Biochemist: The target is a helix-turn-helix DNA binding domain protein from Ronaldovirus.

Target sequence: MNIYELENNASAAIGNMDQDSLECVVVSRIWNNAMNVRWLVSKRNNRGGNKPSKYMIREAISVVQEGIRIFKASGEPWNSMLPKEVQDYARACIAEGREELAR

Starting minibinder: METLEERAKELRELFEELKAYAMSVAPDLASNPAVSEAAVRVILKLALSPAPKEFIRAVMNGEEASDDFLDFVKSQIGQSLQFLERVEKIAKKA

A model of the two together, with the target as the first chain:
Amino acid sequence: MNIYELENNASAAIGNMDQDSLECVVVSRIWNNAMNVRWLVSKRNNRGGNKPSKYMIREAISVVQEGIRIFKASGEPWNSMLPKEVQDYARACIAEGREELAR
Amino acid sequence: METLEERAKELRELFEELKAYAMSVAPDLASNPAVSEAAVRVILKLALSPAPKEFIRAVMNGEEASDDFLDFVKSQIGQSLQFLERVEKIAKKA
Repeated sequence: MNIYELENNASAAIGNMDQDSLECVVVSRIWNNAMNVRWLVSKRNNRGGNKPSKYMIREAISVVQEGIRIFKASGEPWNSMLPKEVQDYARACIAEGREELAR
Repeated sequence: METLEERAKELRELFEELKAYAMSVAPDLASNPAVSEAAVRVILKLALSPAPKEFIRAVMNGEEASDDFLDFVKSQIGQSLQFLERVEKIAKKA
């Protein structure tokens, strides 16, 4: 499954949540944070401007990991409501960021 | 065009605004019977940690000096403010 399919699956999973729920708002935040990692990697490969530092990528990864860790540590119902699809997408975004950090 | 120092000061002021807003939302969350204490901590940590604080520190120490970095930090603060606005809206109607 490619990264675009993972992104769409995560978006669909969020769409199936109660849109007025706090859980949905928090899960949506994690999804957005994951996309920010990919955005930073993309900007580093852009030829037309200043490149985000590896420090920015490292910190963006940390935000995603902390959000997931705290969400899962928060007890029920929260620890069971983080969709697998969002976790899969976040993992893939982090992997892209880590590949850029290794260069 | 603003200087790096002026931009860093603006970001610090925006982060202080974010902190103040988070502090104003926290009682509404804590008083909502549908919101656990753990969920309040998660929400506040997502809004305030770690990217805006660490990114501002890096700028103030001269470690990151690009307009793109500063734009990203400002964007992160903006996303946190929007997050808190949605949270507040939900929390006020328990």

All structures and binding outcomes here are computational predictions, not assay results.

What comes of changing binder Val42 to Ile, Ser80 to Leu and Val87 to Met?

Structural biologist: Originally, Val42 and Val87 rest against target Ile70 and Leu22, and Ser80 hydrogen-bonds to target Arg29. Computed binding goes down sharply, so the starting design remains our reference, the best so far. No reliable complex emerges; losing the serine's hydroxyl may contribute.

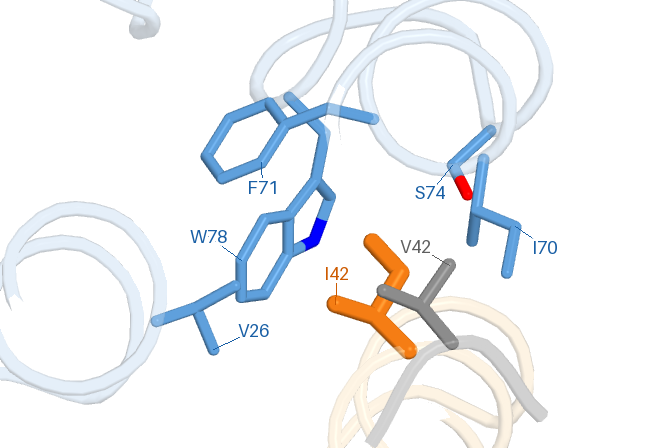
Binder Val42 to Ile, with the old side chain gray, the new one orange, and target residues including Ile70 and Phe71 blue. Only one of the repeated predictions is pictured each time, with dashes for its possible hydrogen bonds; a bond that most other predictions lack is treated as absent in the text.

Biochemist: What about binder Ser36 to Glu, Phe69 to Trp and Arg86 to Pro?

Structural biologist: Ser36 has no stable partner, Phe69 contacts target Tyr55 and Met56, and Arg86 meets target Val25. This design is expected to reduce affinity greatly. Its placement is uncertain, but proline plausibly disrupts the binder's fourth helix.

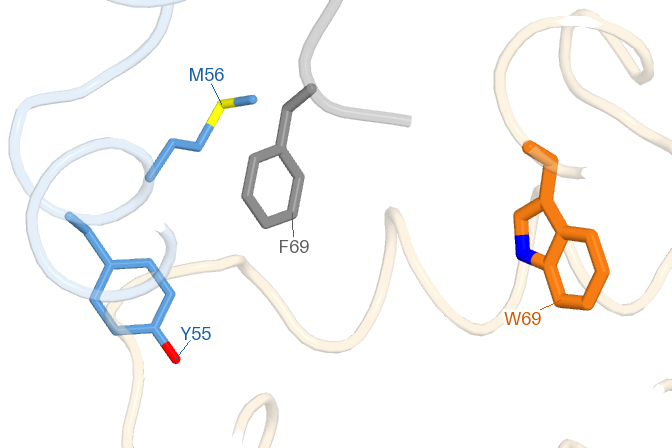
Phe69 to Trp, overlaid on the reference pose beside target Tyr55 and Met56.

Biochemist: And binder Asp68 to Gln, Gln79 to Ala and Phe83 to Leu?

Structural biologist: Asp68 touches target Asn50, Gln79 hydrogen-bonds to target Arg29 and Asn36, and Phe83 covers target Val25, Val26 and Arg29. Computed binding goes down. Without a dependable structure, I can only suspect the loss of Gln79's amide or Phe83's ring.

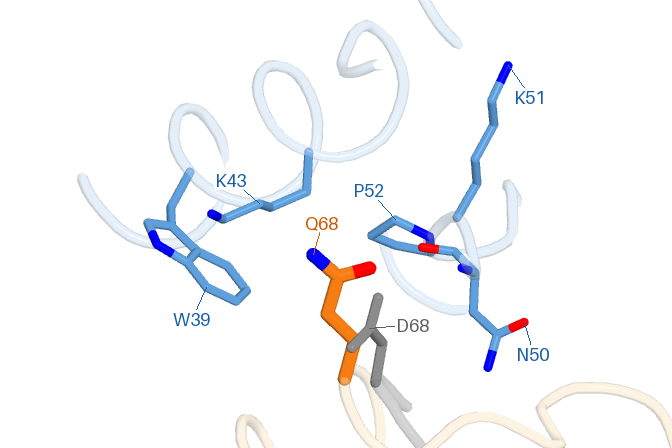
Asp68 to Gln near target Trp39, Lys43 and Asn50.

Biochemist: How does the binder take Asp68 to Ile, Phe72 to Leu and Phe83 to Met?

Structural biologist: Asp68 and Phe83 have the contacts just described, while Phe72 lies against target Asn36, Trp39, Leu40 and Met56. Computed binding is about level, and the reference stays. Ile68 meets target Trp39, Leu72 retains Trp39 and Leu40, and Met83 keeps the ring's partners, suggesting that other hydrophobic side chains can serve here.

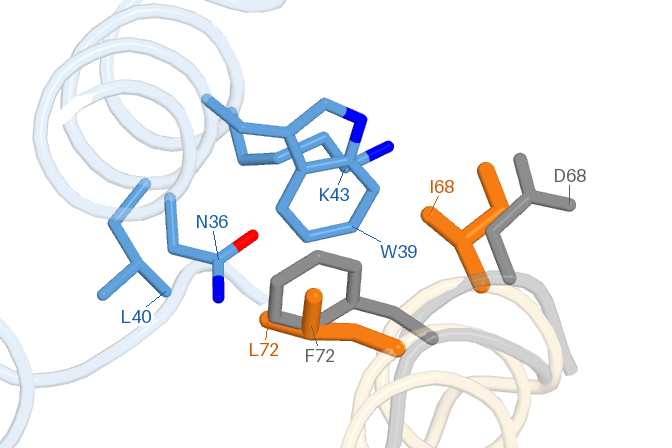
Phe72 to Leu and Asp68 to Ile near target Trp39 and Leu40, with the old binder superimposed.

Biochemist: What happens with binder Ala51 to Ile, Gln76 to Phe and Ser80 to Glu?

Structural biologist: Ala51 lacks a steady contact; Gln76 and Ser80 hydrogen-bond to target Asn36 and Arg29, respectively. The replacements are expected to reduce affinity. Ile51 reaches target Glu59 and Val63, and Glu80 forms a salt bridge with Arg29, but Phe76 only grazes the target. Its lost hydrogen bond may outweigh those gains.

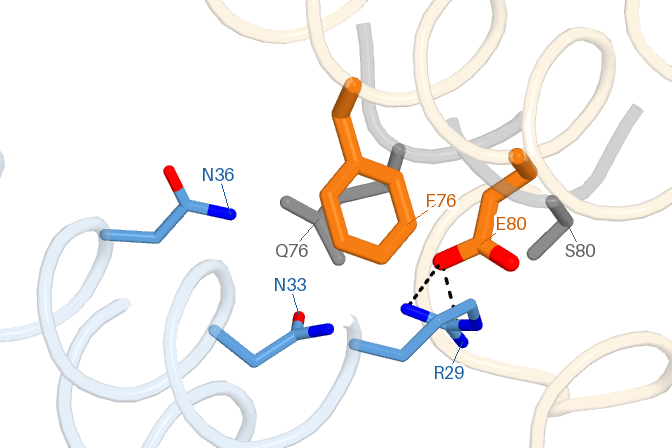
Gln76 to Phe and Ser80 to Glu beside target Arg29, Asn33 and Asn36.

Biochemist: Next come binder Leu29 to Trp, Ile43 to Tyr, Ala58 to Asp and Phe69 to Thr.

Structural biologist: Ile43 contacts target Leu22, which Leu29 brushes. Ala58 and Phe69 share target Tyr55, and Phe69 also meets Met56. Computed binding goes down steeply, leaving no trustworthy pose. Two bulky aromatics might crowd the Leu22 patch.

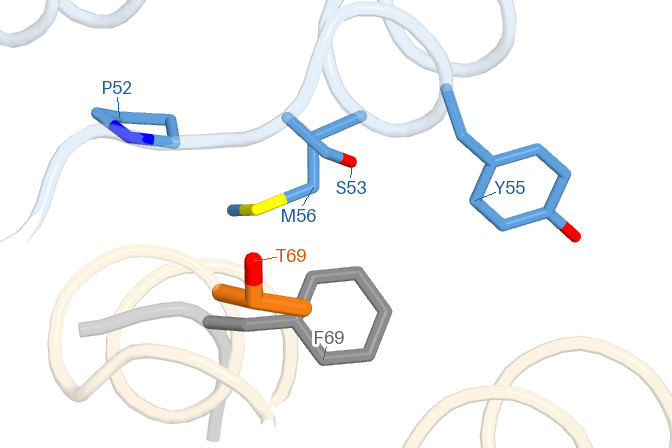
Phe69 to Thr, overlaid on the reference pose near target Ser53, Tyr55 and Met56.

Biochemist: And binder Phe55 to Asp, Ala58 to Met and Arg86 to Leu?

Structural biologist: The original residues touch target Glu59, Tyr55 and Val25, respectively. The combination is expected to reduce affinity substantially. No convincing arrangement appears, though Asp55 could be repelled by Glu59.

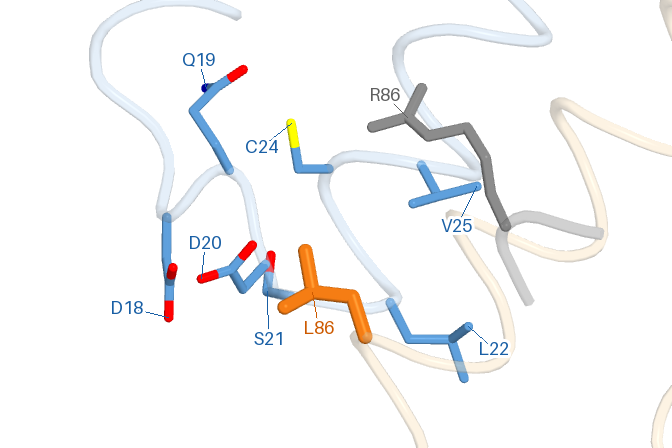
Arg86 to Leu, overlaid on the reference pose near target Ser21, Leu22 and Val25.

Biochemist: What of binder Val42 to Ala, Glu54 to Ile and Glu64 to Tyr?

Structural biologist: Val42 contacts target Ile70, and Glu54 skims target Tyr55 and Glu59. Glu64, in a loop, hydrogen-bonds to target Ser53 and touches Tyr55. Computed binding hardly moves, so nothing carries forward. Ala42 keeps Ile70, Ile54 meets Glu59, and Tyr64 finds target Asn50; new packing may offset the lost bond.

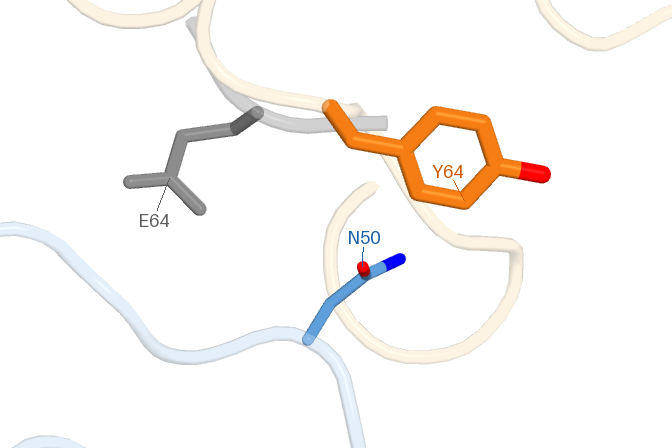
Glu64 to Tyr beside target Asn50, with the old binder superimposed.

Biochemist: How about binder Phe55 to Met, Ala58 to Lys and Phe69 to Glu?

Structural biologist: Phe55 leans on target Glu59, Ala58 on target Tyr55, and Phe69 on Tyr55 and Met56. Computed binding goes up, making this the reference. Met55 contacts target Met56, Lys58 has no consistent partner, and Glu69 makes only glancing contact. Elsewhere, binder Ile43, Lys45 and Leu46 gain target Val26, Glu66 and Arg29, so removing two rings may let the second helix settle closer.

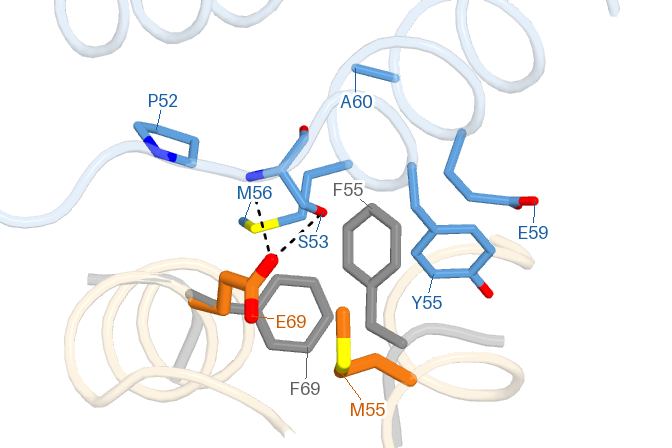
Phe69 to Glu and Phe55 to Met near target Tyr55, Met56 and Glu59.

Biochemist: From there, what do binder Ser36 to Asp, Val42 to Ala, Pro50 to Lys and Asp68 to Gln do?

Structural biologist: Of these, only Val42 has a steady contact, with target Ile70. The design is expected to enhance affinity, and all four replacements enter the reference. Gln68 meets target Met56 and binder Ile43 gains target Trp78, while Asp36 and Ala42 touch lightly and Lys50 stays free. The added packing may help, but no single replacement can take credit.

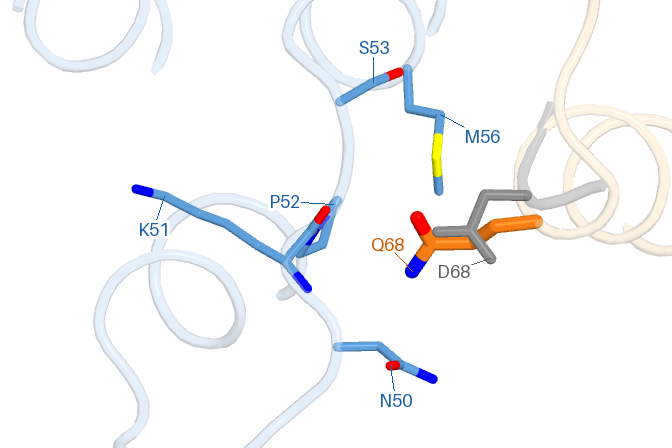
Asp68 to Gln near target Asn50 and Met56, with the old binder superimposed.

Biochemist: And binder Val35 to Leu, Leu46 to Ile and Met55 to Asp?

Structural biologist: Here Val35 contacts target Leu22 and Met55 target Tyr55. Leu46 touches target Ile70 and makes a backbone hydrogen bond with Arg29. Computed binding goes down markedly. Leu35 adds target Trp78, but Ile46 keeps both partners without that bond, and Asp55 scarcely reaches Tyr55. Altered branching at 46 or charge at 55 could be responsible.

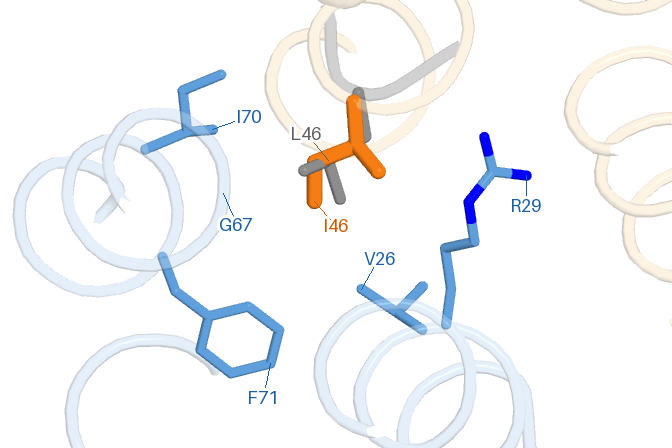
Leu46 to Ile among target Val26, Arg29, Ile70 and Phe71.

Biochemist: What follows from binder Met55 to Ile, Ser80 to Thr and Phe83 to Tyr?

Structural biologist: Met55 touches target Tyr55, Ser80 bonds to target Arg29, and Phe83 covers target Val25, Val26 and Arg29. This set is expected to reduce affinity greatly. Ile55 shifts to target Met56 and the other two keep their partners, so the contacts don't explain such a drop.

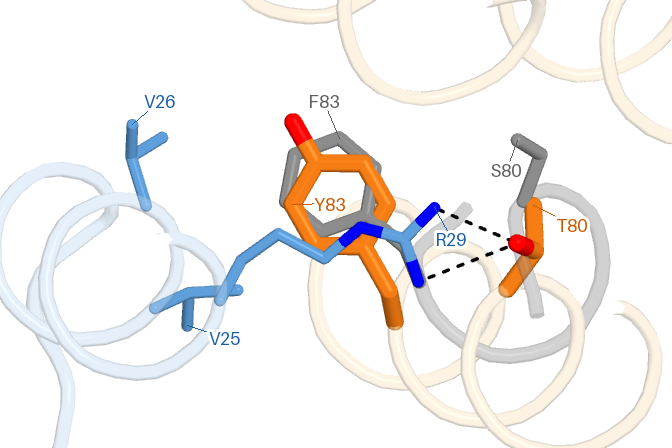
Phe83 to Tyr and Ser80 to Thr beside target Val25, Val26 and Arg29.

Biochemist: Then binder Asp36 to Ser, Ala38 to Glu and Ala39 to Glu?

Structural biologist: Asp36 brushes target Glu76, Pro77 and Trp78, Ala38 grazes target Ser74, and Ala39 rests on Trp78. Computed binding goes down. Ser36 has no lasting contact and Glu38 remains marginal. Glu39 hydrogen-bonds to Trp78 but approaches target Glu23, suggesting charge repulsion.

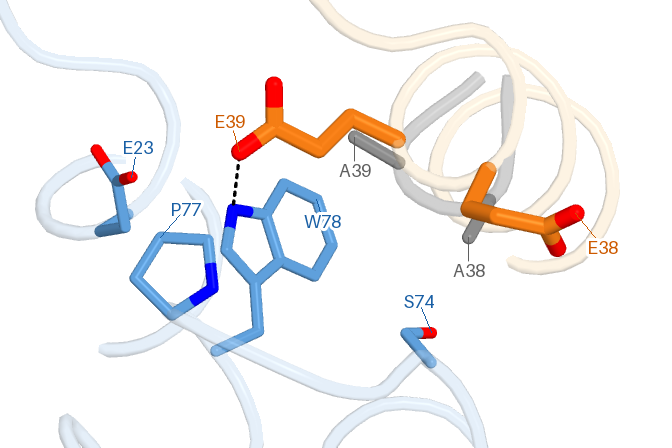
Ala39 to Glu and Ala38 to Glu near target Glu23, Ser74 and Trp78.

Biochemist: What about binder Gln68 to Val, Gln76 to His, Ser80 to Tyr and Phe83 to Trp?

Structural biologist: Gln68 contacts target Met56, Gln76 skims target Asn36 and Val63, and Ser80 and Phe83 hold the patch around target Arg29. Computed binding goes far down. The docking is unresolved; larger rings at 80 and 83 may not fit.

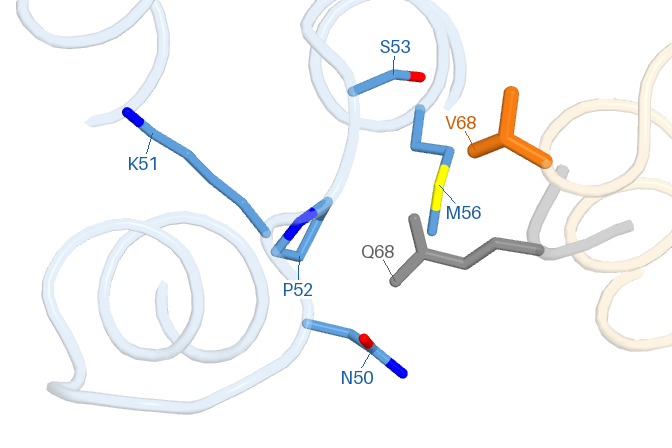
Gln68 to Val, overlaid on the reference pose near target Asn50 and Met56.

Biochemist: And binder Glu69 to Asp, Phe72 to Trp and Ile90 to Thr?

Structural biologist: Glu69 now hydrogen-bonds to target Ser53 and touches Tyr55 and Met56. Phe72 contacts target Leu40 and Met56, and Ile90 spans target Asp20, Ser21, Leu22 and Val25. Expected affinity is essentially unchanged, and the reference stands. Asp69 preserves bonding to Ser53, Trp72 adds target Ala60, and Thr90 retains Ser21 and Leu22, so gains and losses may cancel.

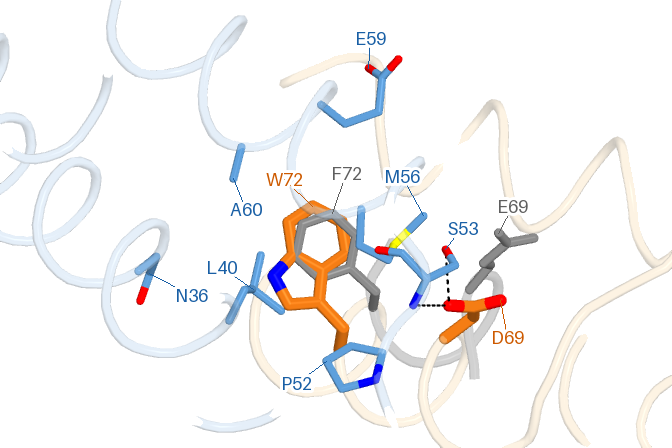
Phe72 to Trp and Glu69 to Asp near target Leu40, Ser53, Met56 and Ala60.

Biochemist: How do binder Phe72 to Met, Ser80 to Pro, Phe83 to Met and Val87 to Ala fare?

Structural biologist: Phe72 sits on target Leu40 and Met56, Ser80 and Phe83 engage the target's Arg29 patch, and Val87 meets target Leu22. These replacements are expected to reduce affinity severely. No pose is credible, perhaps because proline distorts the fourth helix and removes the serine's hydrogen bond.

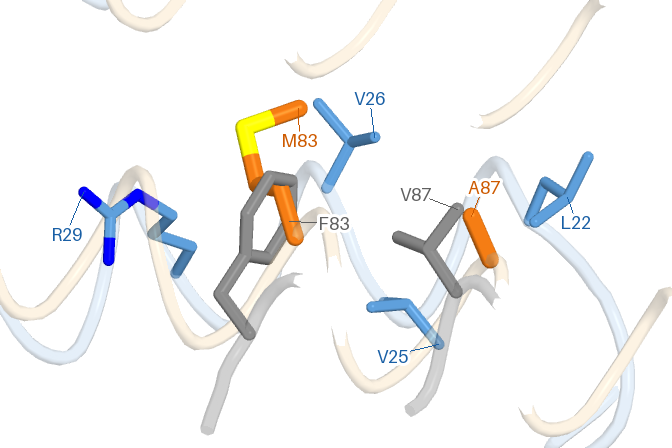
Phe83 to Met and Val87 to Ala, overlaid on the reference pose near target Leu22, Val25 and Arg29.

Biochemist: Next are binder Asp36 to Glu, Ile43 to Leu and Ala47 to Arg.

Structural biologist: Asp36 lightly touches target Glu76 through Trp78, Ile43 lies against Trp78, and Ala47 just reaches target Arg29. Computed binding goes down heavily. The new contacts are uncertain, though Arg47 would bring bulk and like charge toward Arg29.

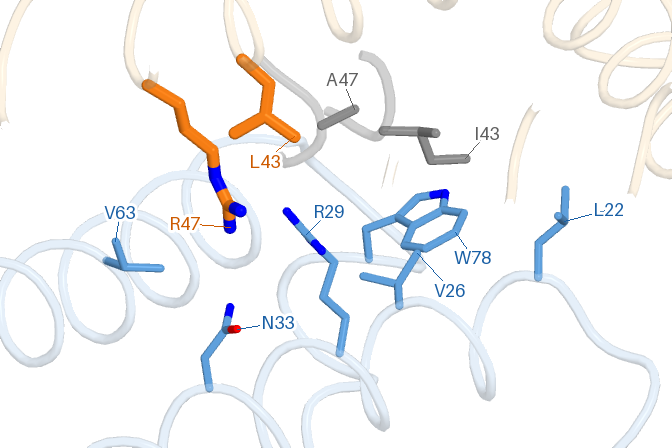
Ile43 to Leu and Ala47 to Arg, overlaid on the reference pose near target Val26, Arg29 and Trp78.

Biochemist: What of binder Leu29 to Lys, Ala38 to Gln and Leu46 to Lys?

Structural biologist: Leu29 and Ala38 graze target Leu22 and Ser74, while Leu46 engages target Arg29 and Ile70. The design is expected to reduce affinity by a wide margin. It finds no clear binding mode, possibly because lysine suits the largely hydrophobic surroundings of position 46 poorly.

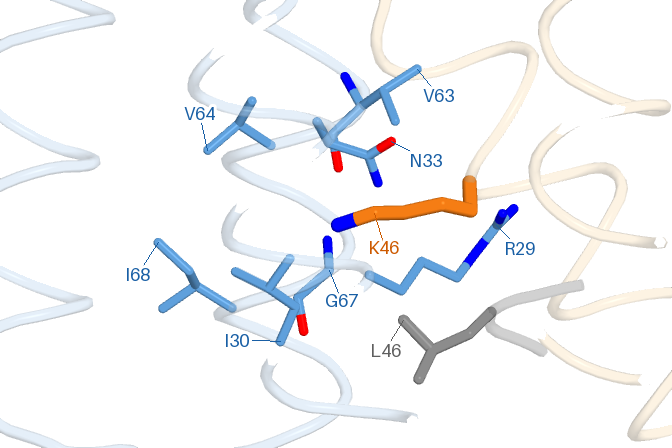
Leu46 to Lys, overlaid on the reference pose near target Arg29, Ile30 and Val63.

Biochemist: And binder Ala38 to Thr, Ala39 to Gly and Glu54 to Arg?

Structural biologist: Ala38 brushes target Ser74, Ala39 contacts target Trp78, and Glu54 has no regular partner. Computed binding goes up strongly, and this becomes the reference. Arg54 forms a salt bridge with target Glu59 and a hydrogen bond with Ser62. Thr38 settles against Ser74, and Gly39 hardly meets Trp78, which now hydrogen-bonds to binder Asp36. Charge complementarity probably helps, though the three replacements aren't separated.

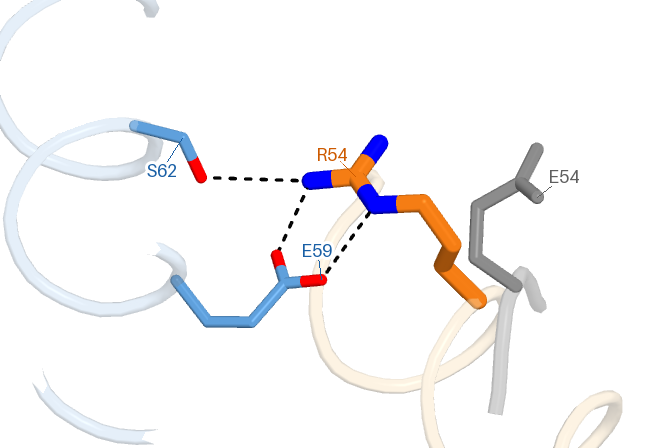
Glu54 to Arg beside target Glu59 and Ser62.

Biochemist: Which design is best overall?

Structural biologist: That one, with computed binding far above the start. It carries Asp36, Thr38, Gly39, Ala42, Lys50, Arg54, Met55, Lys58, Gln68 and Glu69.

Final sequence: METLEERAKELRELFEELKAYAMSVAPDLASNPAVDETGVRAILKLALSKAPKRMIRKVMNGEEASDQELDFVKSQIGQSLQFLERVEKIAKKA

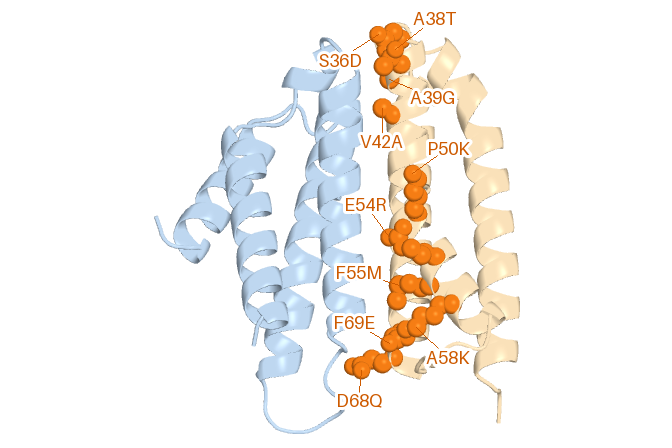
The whole final complex, with the target pale blue, the binder pale orange, and side chains differing from the start as orange spheres.

Biochemist: So what does this target want from a binder?

Structural biologist: The predictions favor hydrophobic side chains along the second and fourth helices. Binder Ile43 and Leu46 cover target Val26 and Phe71; binder Phe83, Val87 and Ile90 cover target Leu22, Val25 and Val26; and binder Phe72 meets target Leu40 and Met56, where leucine or tryptophan also seems tolerable.

Around that core, they favor matched polar partners: Ser80, Gln76 and Gln79 for target Arg29 and Asn36, an acid at 69 for target Ser53, Asp36 for target Trp78, and Arg54 for target Glu59. Methionine at 55 and compact residues at 38, 39 and 42 accompany the gains.

They disfavor proline within the fourth helix, aspartate at 55, lysine at 46, and like charges near target Glu23 or Arg29. Every design replacing binder Ile43, Leu46 or Ser80 has lower computed binding, so those look worth keeping, although each of those replacements comes with others.